Client: The target is a Pedobacter protein containing a signal transduction histidine kinase dimerisation/phosphoacceptor domain.

Target sequence: MDRIEDRLLSMISHQVRRYLGNIKGIFIVIDASEPEEAAFAEMKGVLRESIECLEESIRRMEKELKDKIGAKN

Starting nanobody, numbered sequentially: QVQLVESGGGLVQAGGSLRLSCAASESLDDFNIIGWFRQAPGPEREFVATIFLLYGFLYYRNSVKGRFTISRDNAKNTVYLQMNNMKPEDTAVYYCAALRDDYDSGDSDEDYWGQGTQVTVSS

Consultant: Every structure and binding verdict here comes from computation, not measurement.

Client: Assess whether Y103D damages binding to the target.

Consultant: It doesn't; predicted binding is stable. In the binder's CDR3 loop, Tyr103 lies against target Ser13 and Arg17 and hydrogen-bonds to the Ser13 backbone. Aspartate trades this for a salt bridge with Arg17, apparently an even exchange. We keep the starting design.

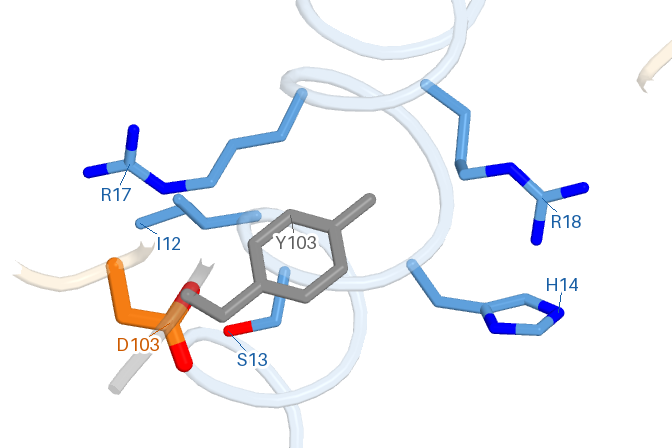
Y103D near target Ser13 and Arg17, with the old side chain gray, the new one orange and target residues blue. Dashes in these pictures mark polar contacts in a single prediction; a bond that most other predictions lack is treated as absent in the text.

Client: Quick sanity check on L54F/D101R/D109R: gain, loss, or wash?

Consultant: A predicted wash. In CDR2, Phe54 keeps leucine's contact with target Tyr19 and adds Arg18. In CDR3, two marginally involved aspartates go: Arg101 meets target Arg18, bringing like charges together, while Arg109 finds no lasting partner. Added contact may offset repulsion. Nothing carries forward.

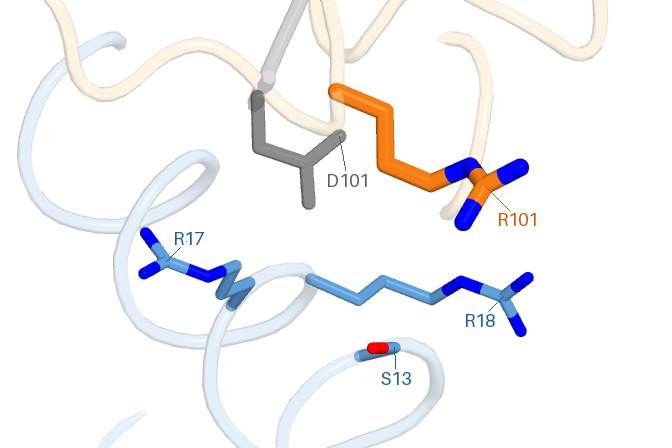
D101R near target Arg17 and Arg18.

Client: How does Y55K/F57Y/G106N look for binding?

Consultant: Unremarkable, with modelled binding about unchanged. In CDR2, Lys55 forms a salt bridge with target Glu49 but gives up tyrosine's contact with Val46. Tyr57 retains target Val46 but loses Met43, and CDR3 position 106 stays uninvolved. The charge pair may just compensate for lost packing, so the start remains our reference.

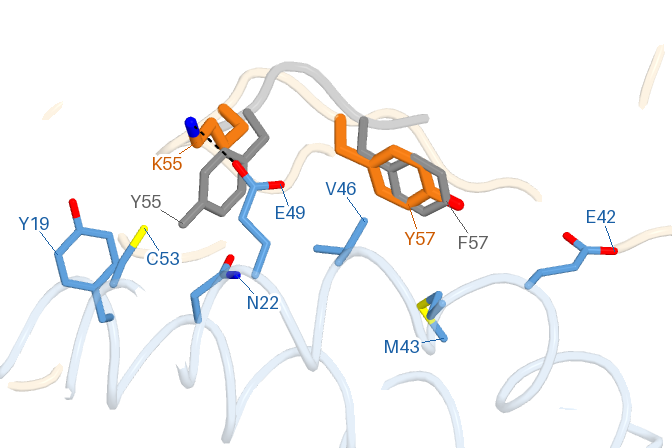
Y55K/F57Y beside target Met43, Val46 and Glu49.

Client: Can Y55F/F57Y/Y103E be regarded as beneficial for engaging the target?

Consultant: Yes, it is predicted to be beneficial. Without its hydroxyl, the binder's ring at 55 reaches beyond target Val46 and Glu49 to Tyr19, Asn22 and Ser50. This time Tyr57 keeps both Met43 and Val46 and hydrogen-bonds to the target's Glu42 backbone. Glu103 stays beside target Arg17 but leaves Ser13. A closer CDR2 fit could explain the gain, though no swap is isolated. This becomes the best design so far.

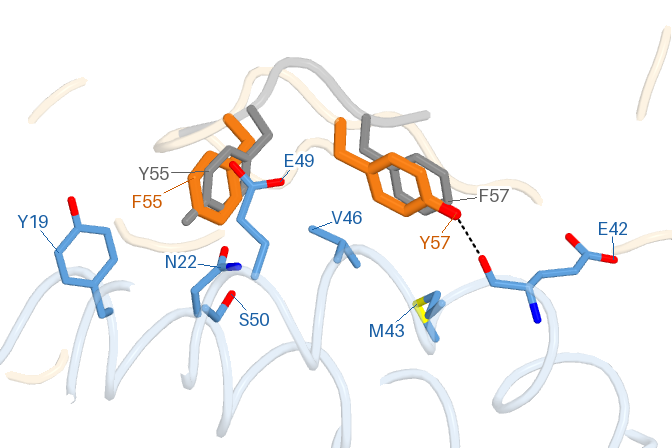
Y55F/F57Y among target Tyr19, Glu42, Val46 and Glu49.

Client: Will the target be bound less tightly after L99Y/D101W/D109P?

Consultant: No, more tightly, by prediction. Binder Leu99 contacts only target Lys24, whereas tyrosine also covers Gly21, Gly25 and Ile28. Trp101 surrenders aspartate's salt bridges with target Arg17 and Lys24, but spreads over those residues plus Val16, Leu20 and Gly21, and its backbone hydrogen-bonds to Arg17. Pro109 makes no lasting contact. Glycines leave a helix face open, which plausibly suits broad rings. All three swaps join the best design so far.

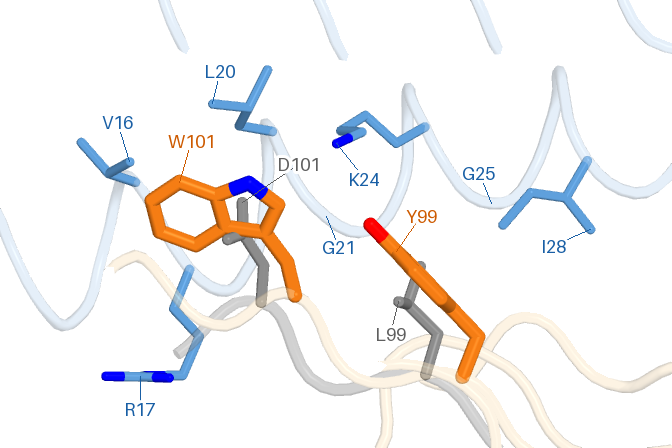
D101W/L99Y along target Leu20, Gly21, Lys24 and Gly25.

Client: Assess whether Y59R/Y99T/D102N damages binding.

Consultant: It does; predicted binding suffers badly, and no reliable bound arrangement emerges. The swaps remove CDR2's Tyr59 from target Val29, Ala39, Glu42 and Met43, and Tyr99 from the glycine patch; binder Asp102 only grazes target Arg17. Losing both rings is a likely cause, but there are no trustworthy new contacts to check. We discard it.

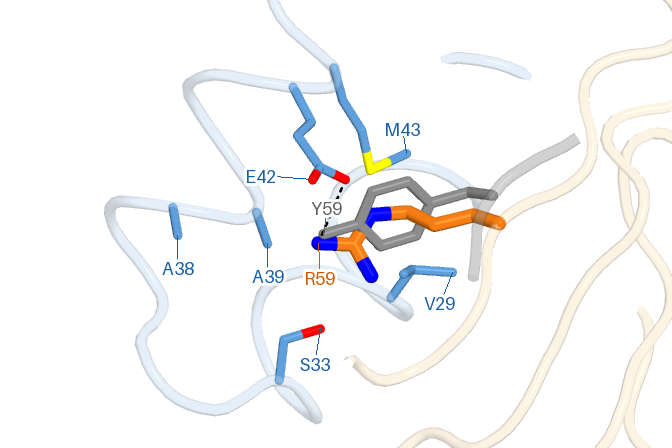
Y59R near target Val29, Ala39, Glu42 and Met43.

Client: And D29V/L53Y/F55T: gain, loss, or wash?

Consultant: A large predicted loss. Binder Phe55 covers target Val46, Glu49, Ser50 and Cys53, while the small threonine merely brushes Glu49. Previously uninvolved, Tyr53 now meets target Arg18, and CDR1's Val29 skims it. Binder Glu103 also loses a salt bridge to target Arg17. The new contacts probably cannot replace the ring's coverage, so Phe55 stays.

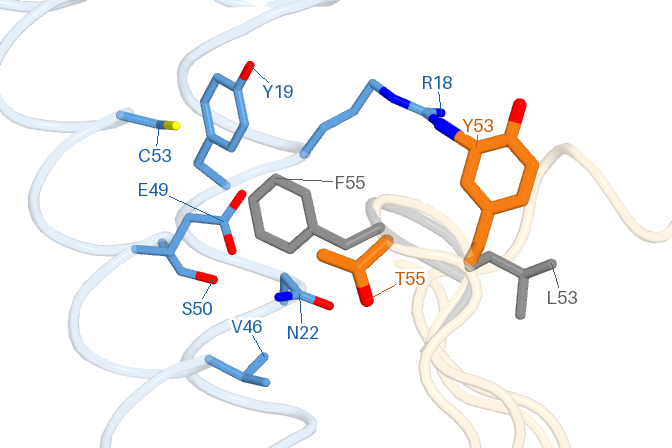
F55T/L53Y near target Arg18, Val46 and Glu49.

Client: How does Y57M look?

Consultant: Very poor; modelled binding deteriorates sharply. Methionine retains target Val46 but loses Met43 and the hydrogen bond to the Glu42 backbone. The binder's Glu103 salt bridge goes too. This lone swap suggests that hydrophobicity is not enough here, and that a rigid ring fits better. We keep Tyr57.

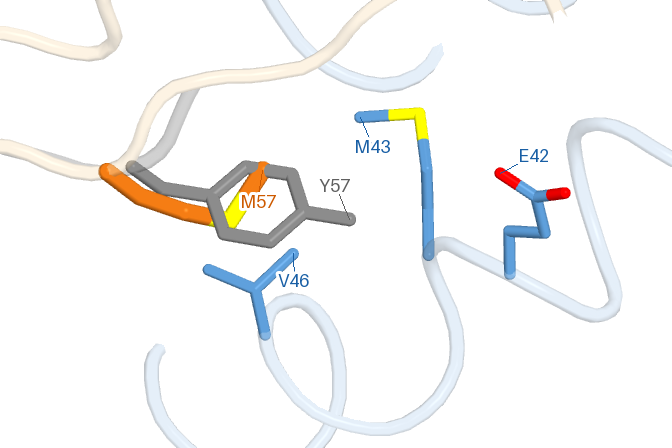
Y57M beside target Glu42, Met43 and Val46.

Client: Can I33Y/F52D/Y57L be regarded as beneficial?

Consultant: No, it is predicted to be severely detrimental, with no dependable docking. Beforehand, CDR1's Ile33 touches target Gly25, and CDR2's Phe52 sits among Gly25, Ile26, Val29 and Met43. Aspartate would put a charge in that greasy patch, while Leu57 removes the binder's ring and its hydrogen bond. Either could be responsible, so Tyr33 cannot be judged. None is kept.

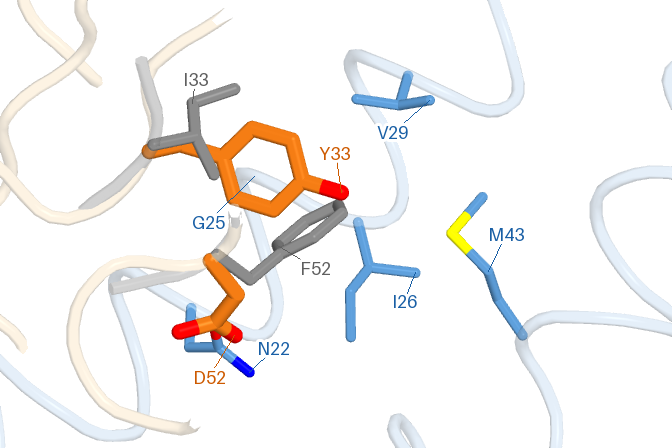
F52D/I33Y laid onto the earlier design's pose, near target Gly25, Ile26, Val29 and Met43.

Client: Will the target be held less tightly after F52N/L53Y/D102T?

Consultant: Yes, far less tightly in the prediction. Asn52 hydrogen-bonds to target Asn22 but abandons phenylalanine's whole nonpolar patch, and binder Phe37 loses target Ala32. Position 53 remains uninvolved, and Thr102, like the aspartate, just skirts target Arg17. The polar bond seems a poor substitute for buried surface. We drop these swaps.

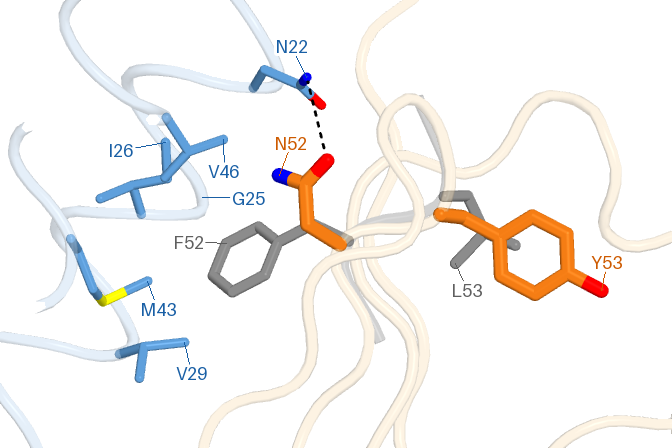
F52N/L53Y near target Asn22, Ile26 and Val29.

Client: Assess whether I33F damages binding.

Consultant: It doesn't; predicted binding improves. Isoleucine reaches only target Gly25, whereas phenylalanine extends to Ile28 and Val29, although binder Tyr99 slips off target Gly21. The gain belongs to this single swap, probably because the ring fills space above the glycine and meets its hydrophobic neighbors. Phe33 enters the best design so far.

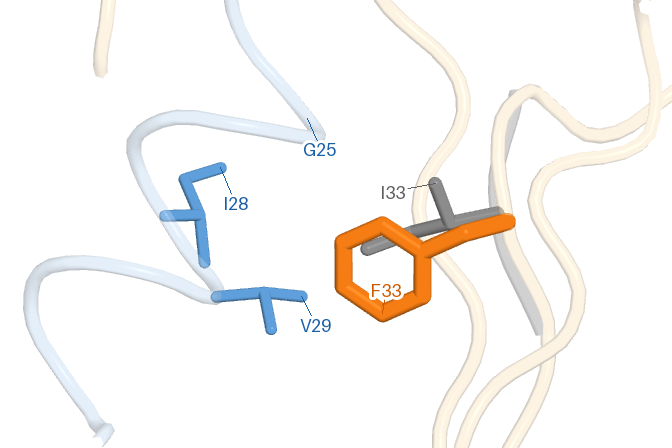
I33F against target Gly25, Ile28 and Val29.

Client: Quick check on Y57N/Y59V/Y99R: gain, loss, or wash?

Consultant: A predicted loss. Asn57 keeps only target Val46, and the binder's Val59 falls short of target Val29 and Ala39. Arg99 touches target Ile28 and hydrogen-bonds to the Gly21 backbone, but places positive charge near Lys24. Thinner packing and repulsion may both contribute. The tyrosines stay.

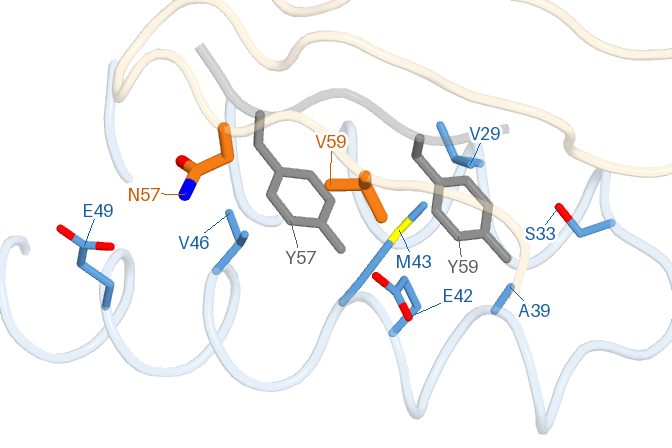
Y59V/Y57N near target Val29, Ala39, Met43 and Val46.

Client: How does Y57G/Y99T/E110D look for binding?

Consultant: Very poor; computed binding falls steeply. Gly57 has no side chain to replace tyrosine's contacts, and Thr99 only brushes the target's glycines and Ile28. CDR3 position 110 is uninvolved either way. Binder Phe52 and Tyr59 also lose target Val29, suggesting that removing rings unsettles their neighbors. We pass on it.

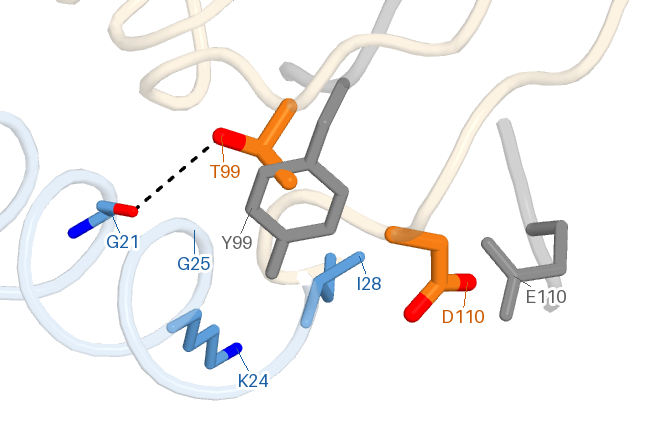
Y99T/E110D, with target Gly21, Lys24, Gly25 and Ile28.

Client: Can D107E be regarded as beneficial?

Consultant: No, it is predicted to be inconsequential. CDR3's Asp107 forms a salt bridge with target Lys24, which the longer glutamate does not maintain. That pairing appears dispensable, perhaps because water competes for it. Asp107 remains.

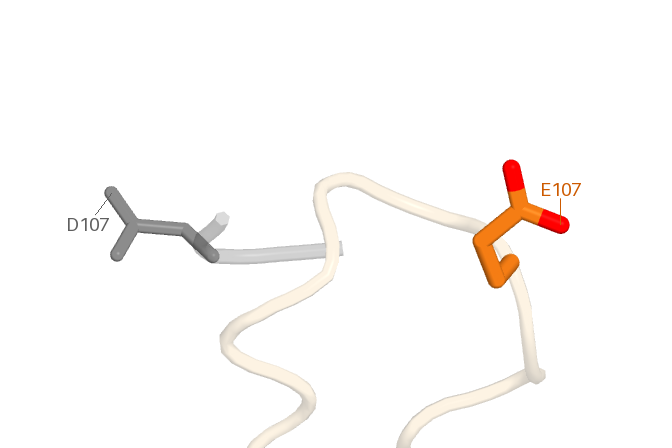
D107E with the old binder laid onto the new pose, and no target residue close enough to draw.

Client: Will the target be bound less tightly after D30S?

Consultant: No, about equally tightly, as modelled. Neither aspartate nor serine at this CDR1 position has a lasting target contact, so the lost charge probably matters little. The best design so far stands.

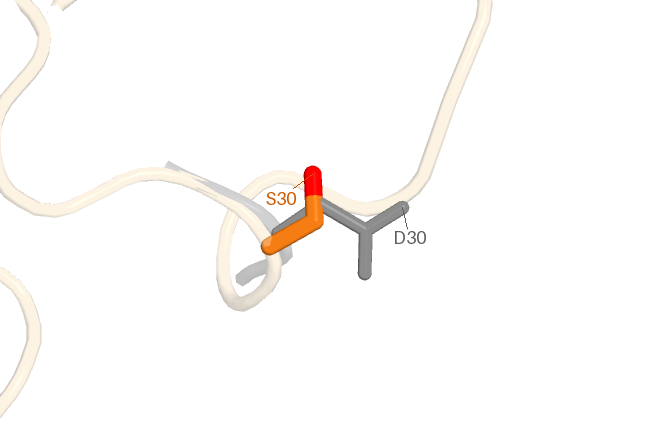
D30S, with no target residue close enough to draw.

Client: Assess whether N32I damages binding.

Consultant: It does; predicted binding suffers. CDR1's Asn32 rests against target Gly21 and hydrogen-bonds to the Arg17 backbone. Isoleucine keeps the Gly21 contact but its side chain cannot hydrogen-bond, which likely explains the decline. Asn32 stays.

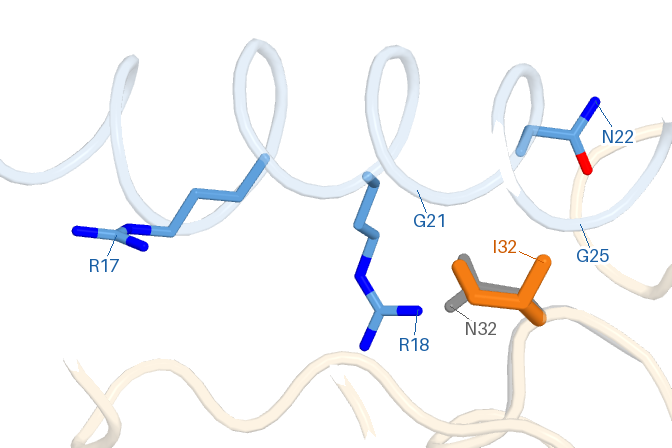
N32I beside target Arg17 and Gly21.

Client: F52L/Y99L/W101M: gain, loss, or wash?

Consultant: A large predicted loss. Leu52 keeps target Ile26 and adds Val46, but loses Gly25, Val29 and Met43. Leu99 retains only target Lys24, and Met101 leaves tryptophan's patch for Arg18. Binder Phe33 also loses target Ile28. The replacements are all hydrophobic, so ring size and shape seem to matter, though blame cannot be divided. We reject it.

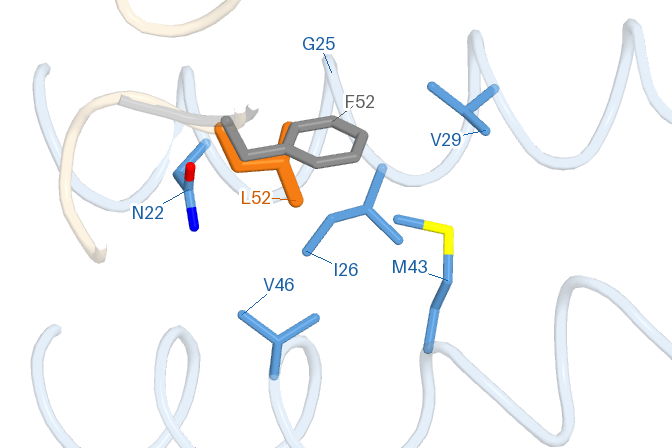
F52L among target Gly25, Ile26, Val29, Met43 and Val46.

Client: Which design is best overall?

Consultant: The one carrying I33F/Y55F/F57Y/L99Y/D101W/Y103E/D109P. Its predicted binding is far better than the start's, with moderate confidence in the modelled interface.

Final sequence: QVQLVESGGGLVQAGGSLRLSCAASESLDDFNFIGWFRQAPGPEREFVATIFLLFGYLYYRNSVKGRFTISRDNAKNTVYLQMNNMKPEDTAVYYCAAYRWDEDSGDSPEDYWGQGTQVTVSS

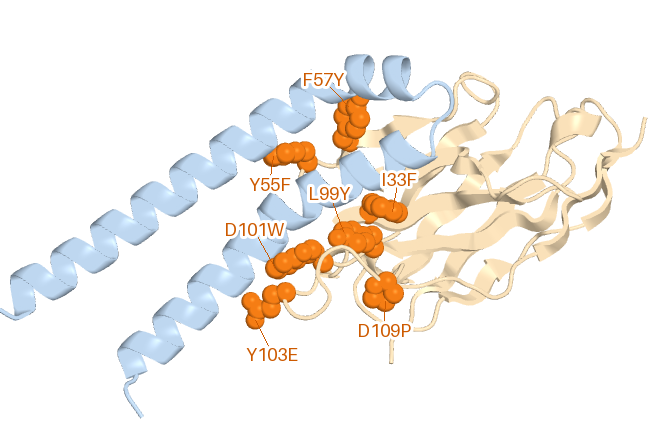
The final complex, with the target pale blue, the binder pale orange and side chains that differ from the start as orange spheres.

Client: What does this target want from a binder?

Consultant: The predictions favor aromatic rings spread across its helices. Binder Phe33, Tyr99 and Trp101 cover the face around target Gly21 and Gly25, while Phe52 sits against Ile26, Val29 and Met43. Binder Phe55, Tyr57 and Tyr59 line the target stretch from Ala39 to Ser50. They also favor side chains able to hydrogen-bond to the target's backbone, as binder Asn32 and Tyr57 do. Single swaps support positions 32, 33 and 57 directly; the others are inferred from grouped changes.

Avoid shrinking those rings or replacing them with flexible chains, putting polar groups at binder position 52, or making 32 nonpolar. Salt bridges from binder positions 103 and 107 appear optional, and the predictions favor broad, close packing over adding more of them.